# Editing a minibinder against a Bacteroidota thioesterase domain

The target is a thioesterase domain-containing protein from Bacteroidota.

Target sequence: MNSTSESNPRLDFFRARIGQSLKDGLSPLGRWLSGTLRAVDYGQISVEFSVREDMTNPMGVLHGGAAAAIMDDVVGMMVFTLGRDYGYTSVNLNCDFLSAARLGDVLTANARVVRAGRNIIHCECQIVKSEGKIVAKCASNLIQTGVKLPE

Starting binder: MKYDLDPEDRREAIAAAREALAEVEADPDGDQVYSPAGPFQSKDANTIIMIPMSEDPAEQIRGLRRLIAELEQ

Modelled complex:
């Protein structure tokens, strides 16, 4: 995995935790999802998840809402890697649910900045399973808030 | 040998990195942060390669060139 030239304390926090579980991480939703950090760099992150029973619909298929939760949480961590002084909040999360994932499947959520200005961050996330099959994808816009983040 | 990729995955990763490099080089002052591509993931899901990003296009270009060189080894 290649690191870019970018460095900031929030990005460094994630870099130190590659390969580790997120069950004890910063976000309560992220702790419930209990992913494993696979890769991280400035403006991008990859997190692995296993489909658990509490993420499925009655047919044993990953619930669309759970897929959306995965993508929204991973996007949030991705934004954190930018090391911005102010917090951002989601304006939208536009999801496409493209193929089934079933109990026990191993998924990777890959989120990245598409374009980040000062006020608006446009980003995408995909959930893939084995052999690169796309389970779901989203596009999201986040806007800068007036809430200054701790240094 | 930095990356353990089969030949098809390696070729695709190089192509993705070269495309990203060309886009950044064509518009180095266009935006504060821009990425034309997301992470490359191998077919067996065992390898994830991050496509370099930076607030400084020159740093992004250097990162992309380094990645390509590493993939071509």
């Amino acid at each position: 995995m290649n690191s870019t030239s970018e460095s900031n304390p929030r990005l460094d926090f994630f870099r130190a935790r590659i390969g580790q579980s997120l069950k004890d991480g910063l976000s309560p939703l992220g702790r419930w999802l209990s992913g494993t950090l696979r890769a991280v760099d400035y403006g991008q992150i990859s997190v692995e998840f296993s489909v658990r029973e509490d993420m499925t619909n009655p047919m044993g298929v990953l619930h669309g809402g759970a897929a959306a939760a995965i993508m929204d949480d991973v996007v949030g961590m991705m934004v954190f890697t930018l090391g911005r002084d102010y917090g951002y909040t989601s304006v939208n999360l536009n999801c496409d649910f493209l193929s089934a994932a079933r109990l026990g499947d191993v998924l990777t959520a890959n989120a990245r900045v598409v374009r980040a200005g000062r006020n608006i961050i446009h980003c995408e996330c995909q959930i893939v399973k084995s052999e690169g099959k796309i389970v779901a994808k989203c596009a999201s816009n986040l806007i800068q808030t007036g809430v200054k983040l701790p240094e | 040998m930095k990356y353990d990729l089969d030949p098809e995955d390696r070729r695709e990763a190089i192509a993705a990195a070269r495309e990203a490099l060309a886009e950044v080089e064509a518009d180095p002052d266009g935006d504060q942060v821009y990425s034309p591509a997301g992470p490359f993931q191998s077919k067996d899901a065992n390898t994830i390669i991050m496509i370099p990003m930076s607030e400084d296009p020159a740093e992004q270009i250097r990162g992309l060139r380094r990645l390509i060189a590493e993939l071509e080894q």

Every structure here, and every verdict on whether an edit helps or harms binding, is computed rather than measured.

Step 1. M53I improves predicted binding. In a binder loop, M53 lies against the target's G43 and Q44. Isoleucine keeps those contacts and adds target Y42 and V113, so its compact, branched shape probably suits this patch better than flexible methionine. Elsewhere, binder D27 gains a salt bridge to target R115 and binder S35 settles against target V113, although binder E55 now sits near the like-charged target E6. This design becomes the parent.

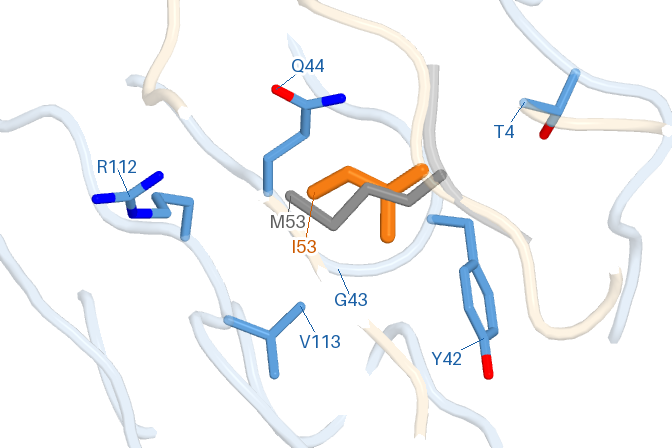
Binder edit M53I near target Y42, G43, Q44 and V113, with the old side chain in gray, the new one in orange and target residues in blue. Only one of the repeated predictions is pictured each time, with dashes for its possible hydrogen bonds; the description keeps to bonds found in a majority of the models.

Step 2. D27N+V33I+M50Q ranks far worse, and the variant cannot be placed on the target with confidence. Asparagine removes the charge that binder D27 pairs with target R115. Isoleucine enlarges the side chain facing target Y42 and A116, and glutamine brings a polar group to the target strand around A39 and V40. The cost cannot be assigned to any one edit, and the parent stays.

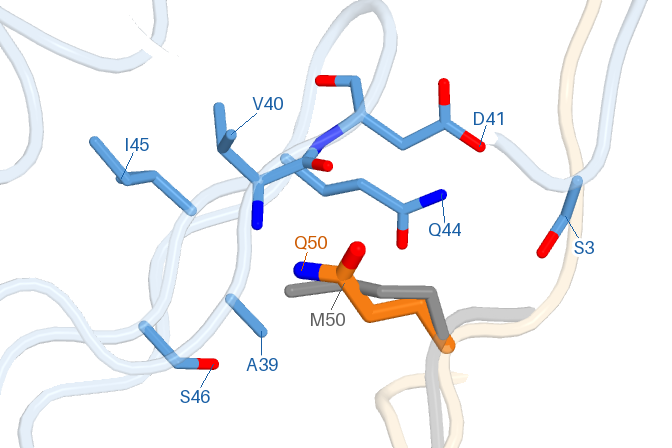
Binder edit M50Q beside target A39, V40, D41 and Q44.

Step 3. With V33E+A37P+M50F, predicted binding is reduced and no dependable pose emerges. Glutamate puts a charge where binder V33 touches target Y42 and A116. Proline stiffens the binder loop passing target R112, and phenylalanine sets a rigid ring where M50 lies along the target strand. Any of these could be responsible, and none is kept.

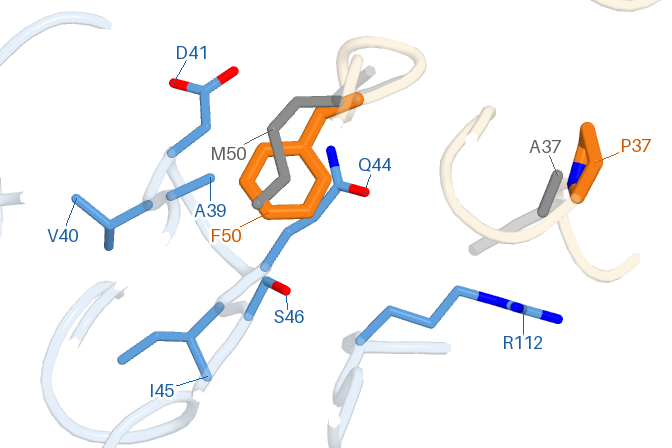
Binder edits M50F and A37P, with target A39, V40, Q44 and R112.

Step 4. D27A+P52F+I53A is predicted to bind far more weakly and is dropped. Its pose is uncertain, but the alanines can supply neither the salt bridge to target R115 nor the bulk that binder I53 offers target Y42 and V113. Binder P52 only grazes target Q44, though it may help shape the loop.

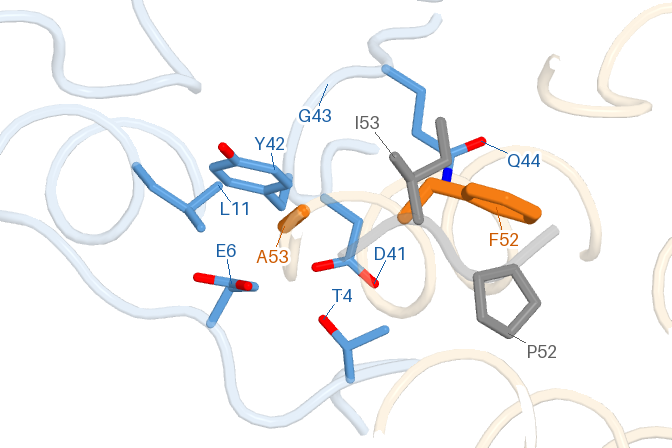
Binder edits I53A and P52F overlaid on the parent's pose, near target Y42, G43 and Q44.

Step 5. Q41I+I48L+R66S also ranks far worse, with no reliable placement, and is set aside. Isoleucine cannot make the hydrogen bonds that binder Q41 forms with target T108 and N110. Leucine reshapes the side chain resting on target R38, A39 and S46, while R66, in the binder's second helix, has only a faint contact with target T4 to lose. The effects cannot be separated.

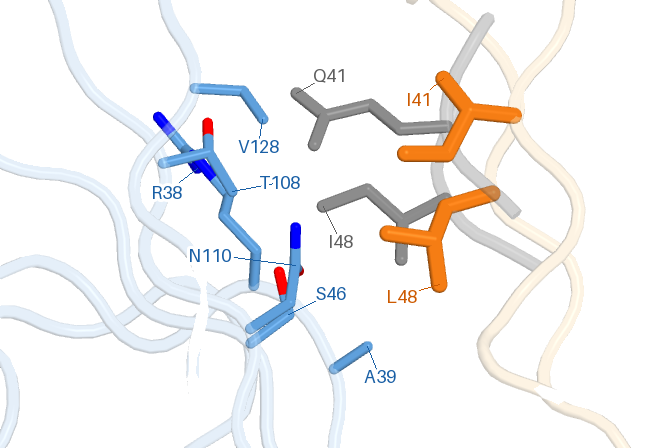
Binder edits I48L and Q41I, with target R38, A39, S46, T108 and N110.

Step 6. S35A+M50L+I53V reduces predicted binding, so the parent stands. The edits look mild, yet the pose becomes uncertain. Binder S35 lies along target R112, V113 and V114 and loses its hydroxyl, while positions 50 and 53 get shorter side chains. Several small losses of fit may be adding up.

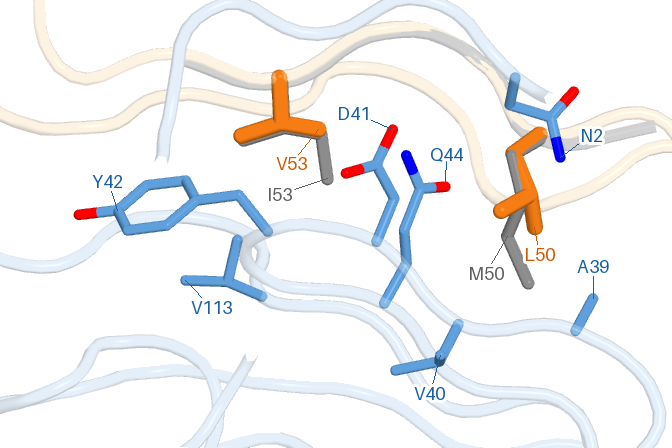
Binder edits M50L and I53V near target A39, V40, Y42, Q44 and V113.

Step 7. Y34D+S35N+R66N ranks worse and is not kept. Binder D34 replaces tyrosine's packing on target R115 with a salt bridge, but binder D27 loses its own bridge to that arginine. Binder N35 keeps the backbone bonds and adds a hydrogen bond to the backbone of target V113, while N66 has no lasting contact. Binder Q32 picks up target R115, but binder N46 lets go of target R38. The new polar contacts may simply be trades for old ones.

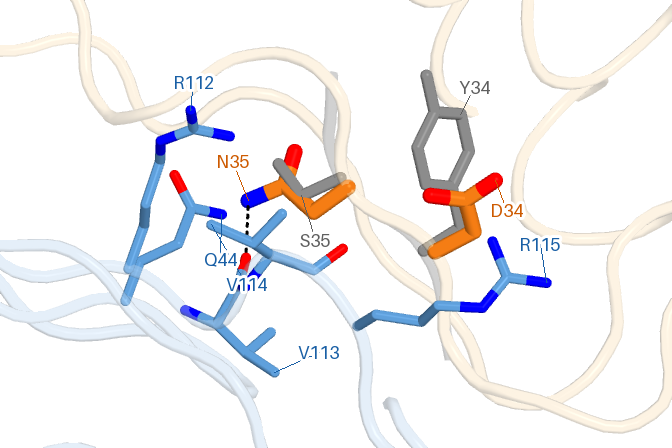
Binder edits S35N and Y34D beside target R112, V113, V114 and R115.

Step 8. I53Q is predicted to bind more weakly. Glutamine still touches target G43, hydrogen-bonds to the backbone of target V113, and bonds to target T4 through its own backbone. However, isoleucine's packing on target Y42, Q44 and V113 is gone. With only one edit involved, this suggests that a close nonpolar fit is worth more here than added hydrogen bonds. The parent keeps I53.

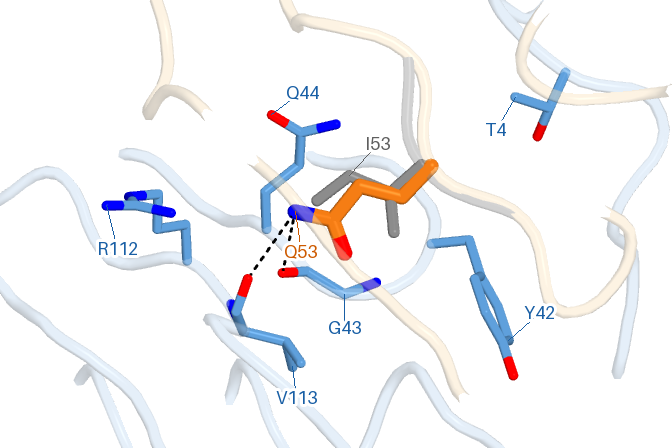
Binder edit I53Q among target T4, Y42, G43, Q44 and V113.

Step 9. G38E alone sharply reduces predicted binding and leaves no trustworthy pose. Binder G38 merely brushes target R112, so its contacts do not explain the loss. Glycine may allow a backbone bend that glutamate resists, or there may be no room for a side chain, even one that could pair with arginine. Glycine stays.

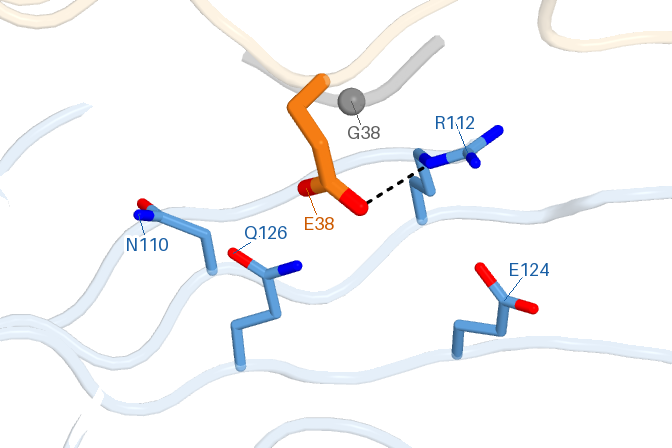
Binder edit G38E, with target N110, R112, E124 and Q126.

Step 10. D29Y+P36V+E59F ranks worse, without a convincing pose, and is discarded. Binder D29 is only marginally in touch with target R115. Valine removes the ring constraint of binder P36, whose backbone bonds to target R112. On the binder's second helix, phenylalanine cannot reproduce the hydrogen bond from E59 to the backbone of target S5. Which change matters most is unclear.

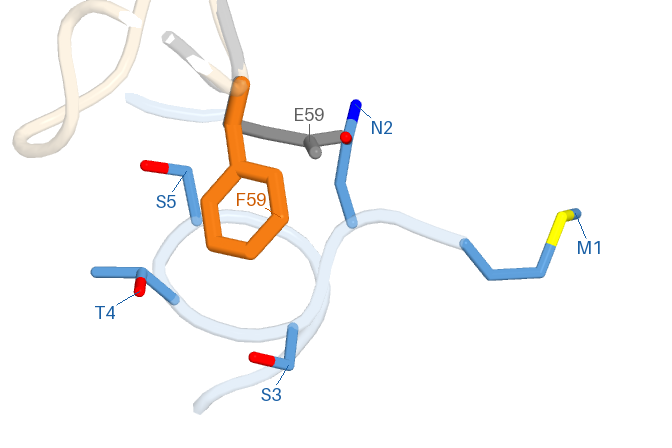
Binder edit E59F beside target S3, T4 and S5.

Step 11. For V33G+Q41P+I53R, predicted binding is greatly reduced and the binder's placement is unresolved. Glycine strips away the side chain facing target Y42 and A116, and proline removes the amide that bonds to target T108 and N110. Arginine brings a long, charged group to the patch at target Y42 and V113. Each is a plausible cause, and the parent is retained.

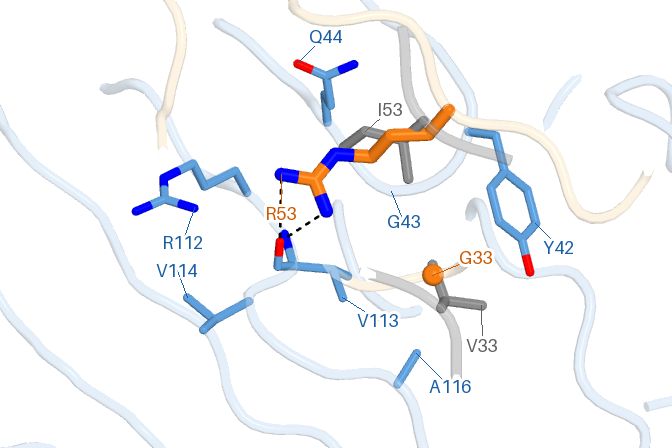
Binder edits I53R and V33G near target Y42, G43, V113 and A116.

Step 12. A37V+P52N+E55A ranks far worse and yields no firm pose. Alanine would relieve the repulsion between binder E55 and target E6, but it also gives up a hydrogen bond to target Y42 and most of the side chain available for packing. Binder A37 and P52 hardly meet the target, so any harm there may come through loop shape. None of the edits goes forward.

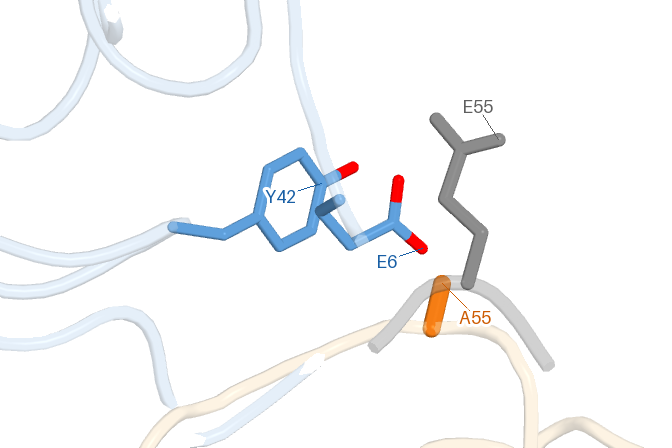
Binder edit E55A overlaid on the parent's pose, with target E6 and Y42.

Step 13. Q41M+M50Q+E55H is predicted to bind more tightly and becomes the new parent. Binder M41 trades hydrogen bonds to target T108 and N110 for packing on T108 and V128. Binder Q50 stays against target A39, V40 and Q44 but no longer reaches D41 or I45. Binder H55 gives up target Y42 and replaces the like-charge pairing at target E6 with a hydrogen bond. Binder S35 also gains a hydrogen bond to target R112. Relief at E6 and the new nonpolar contact are reasonable explanations, but neither is isolated. M50Q, also present in step 2, is evidently acceptable in this company.

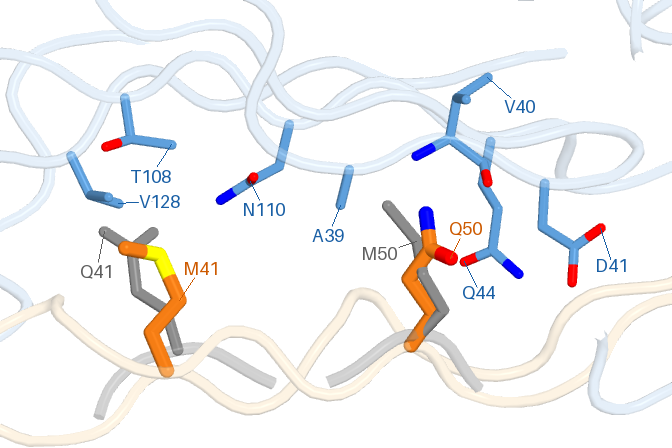
Binder edits M50Q and Q41M, with target A39, V40, Q44, T108 and V128.

Step 14. N46I+Q50F+H55G causes a large drop in predicted binding, and the pose is no longer reliable. Glycine removes the histidine side chain that bonds to target E6. Isoleucine may distort the binder backbone where N46 bonds to target R38. Phenylalanine at binder position 50 appears in a weaker design again, as in step 3, though never on its own. The parent is unchanged.

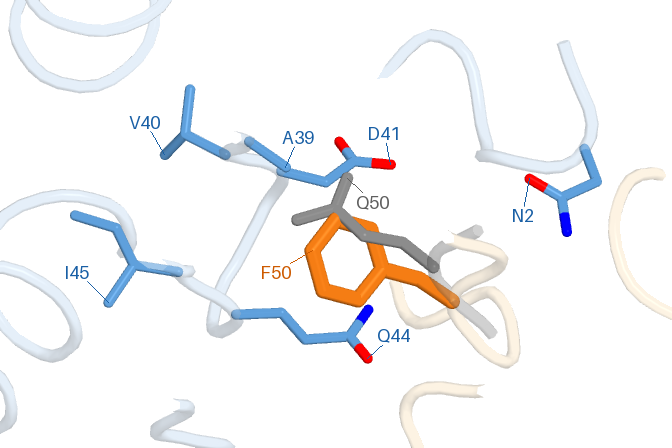
Binder edit Q50F beside target A39, V40, D41 and Q44.

Step 15. A16L+V33I+I51L improves predicted binding, and all three edits are carried forward. Binder I33 keeps the backbone bond to target A116 and packs on both Y42 and A116, whereas valine in this parent packs only on Y42. Binder L51 preserves the backbone bond to target Q44. L16, in the binder's first helix, makes no consistent target contact, so any effect is probably indirect. The backbones of binder P36 and G38 also gain bonds to target R112, and the credit cannot be divided. With V33I and M50Q both now accepted, D27N becomes the main suspect in step 2, although the surrounding sequence differs.

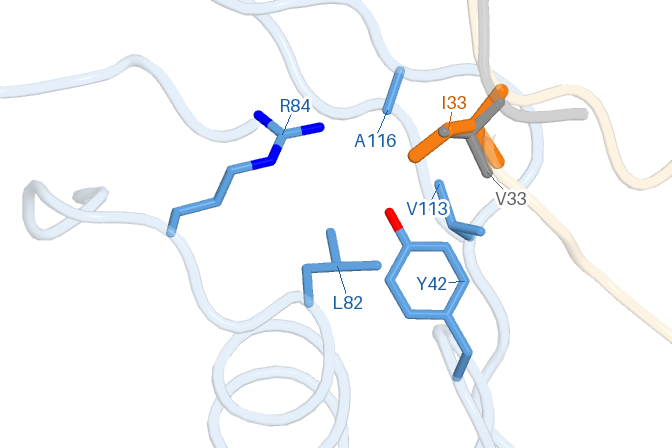
Binder edit V33I near target Y42, V113 and A116.

Step 16. K2F+M41S+H55W ranks far worse, cannot be positioned confidently, and is rejected. Serine is probably too short to cover target T108 and V128 as binder M41 does. Tryptophan is much bulkier than the histidine paired with target E6, and phenylalanine replaces a binder lysine resting on target M1. The culprit remains unidentified.

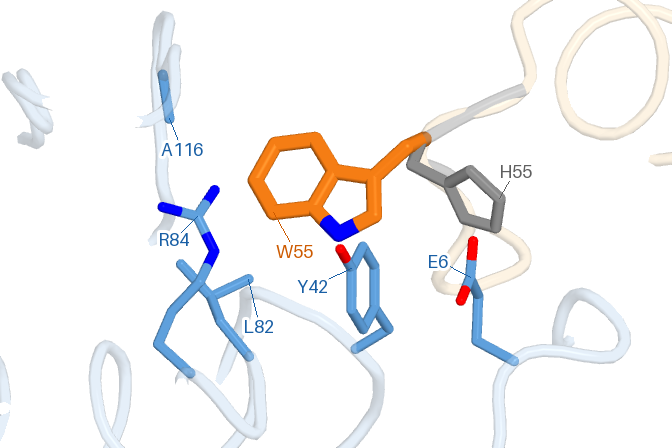
Binder edit H55W overlaid on the parent's pose, with target E6, Y42, L82 and R84.

The best design comes from step 15 and carries A16L+V33I+Q41M+M50Q+I51L+M53I+E55H. It ranks far better than the start, and its interface is predicted with confidence.

Final binder: MKYDLDPEDRREAIALAREALAEVEADPDGDQIYSPAGPFMSKDANTIIQLPISHDPAEQIRGLRRLIAELEQ

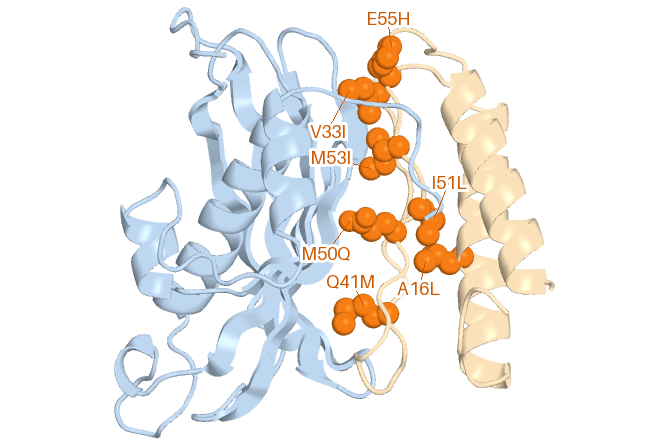
The whole final complex, with the target in pale blue, the binder in pale orange and side chains that differ from the start as orange spheres.

On this target, the predictions favor a binder whose loops lie along the strands and hold them through backbone hydrogen bonds. Binder positions 33 to 38 follow target R112 to A116, while binder K43 meets target E131, A45 and N46 meet target R38, and L51 meets target Q44. The clearest side-chain preferences, each tested singly, are isoleucine at binder position 53, against target Y42 and V113, and glycine at binder position 38.

Evidence from combined edits favors a branched nonpolar side chain at binder position 33, methionine at 41 to reach target V128, and histidine at 55 to bond with target E6. An acidic residue at 27 pairs with target R115, and either methionine or glutamine can serve at 50. The predictions argue most directly against glutamine at 53 and glutamate at 38. More tentatively, they discourage large aromatic rings at 50 or 55, very small side chains at 33, 41, 53 or 55, and replacing the loop prolines at 36 and 52.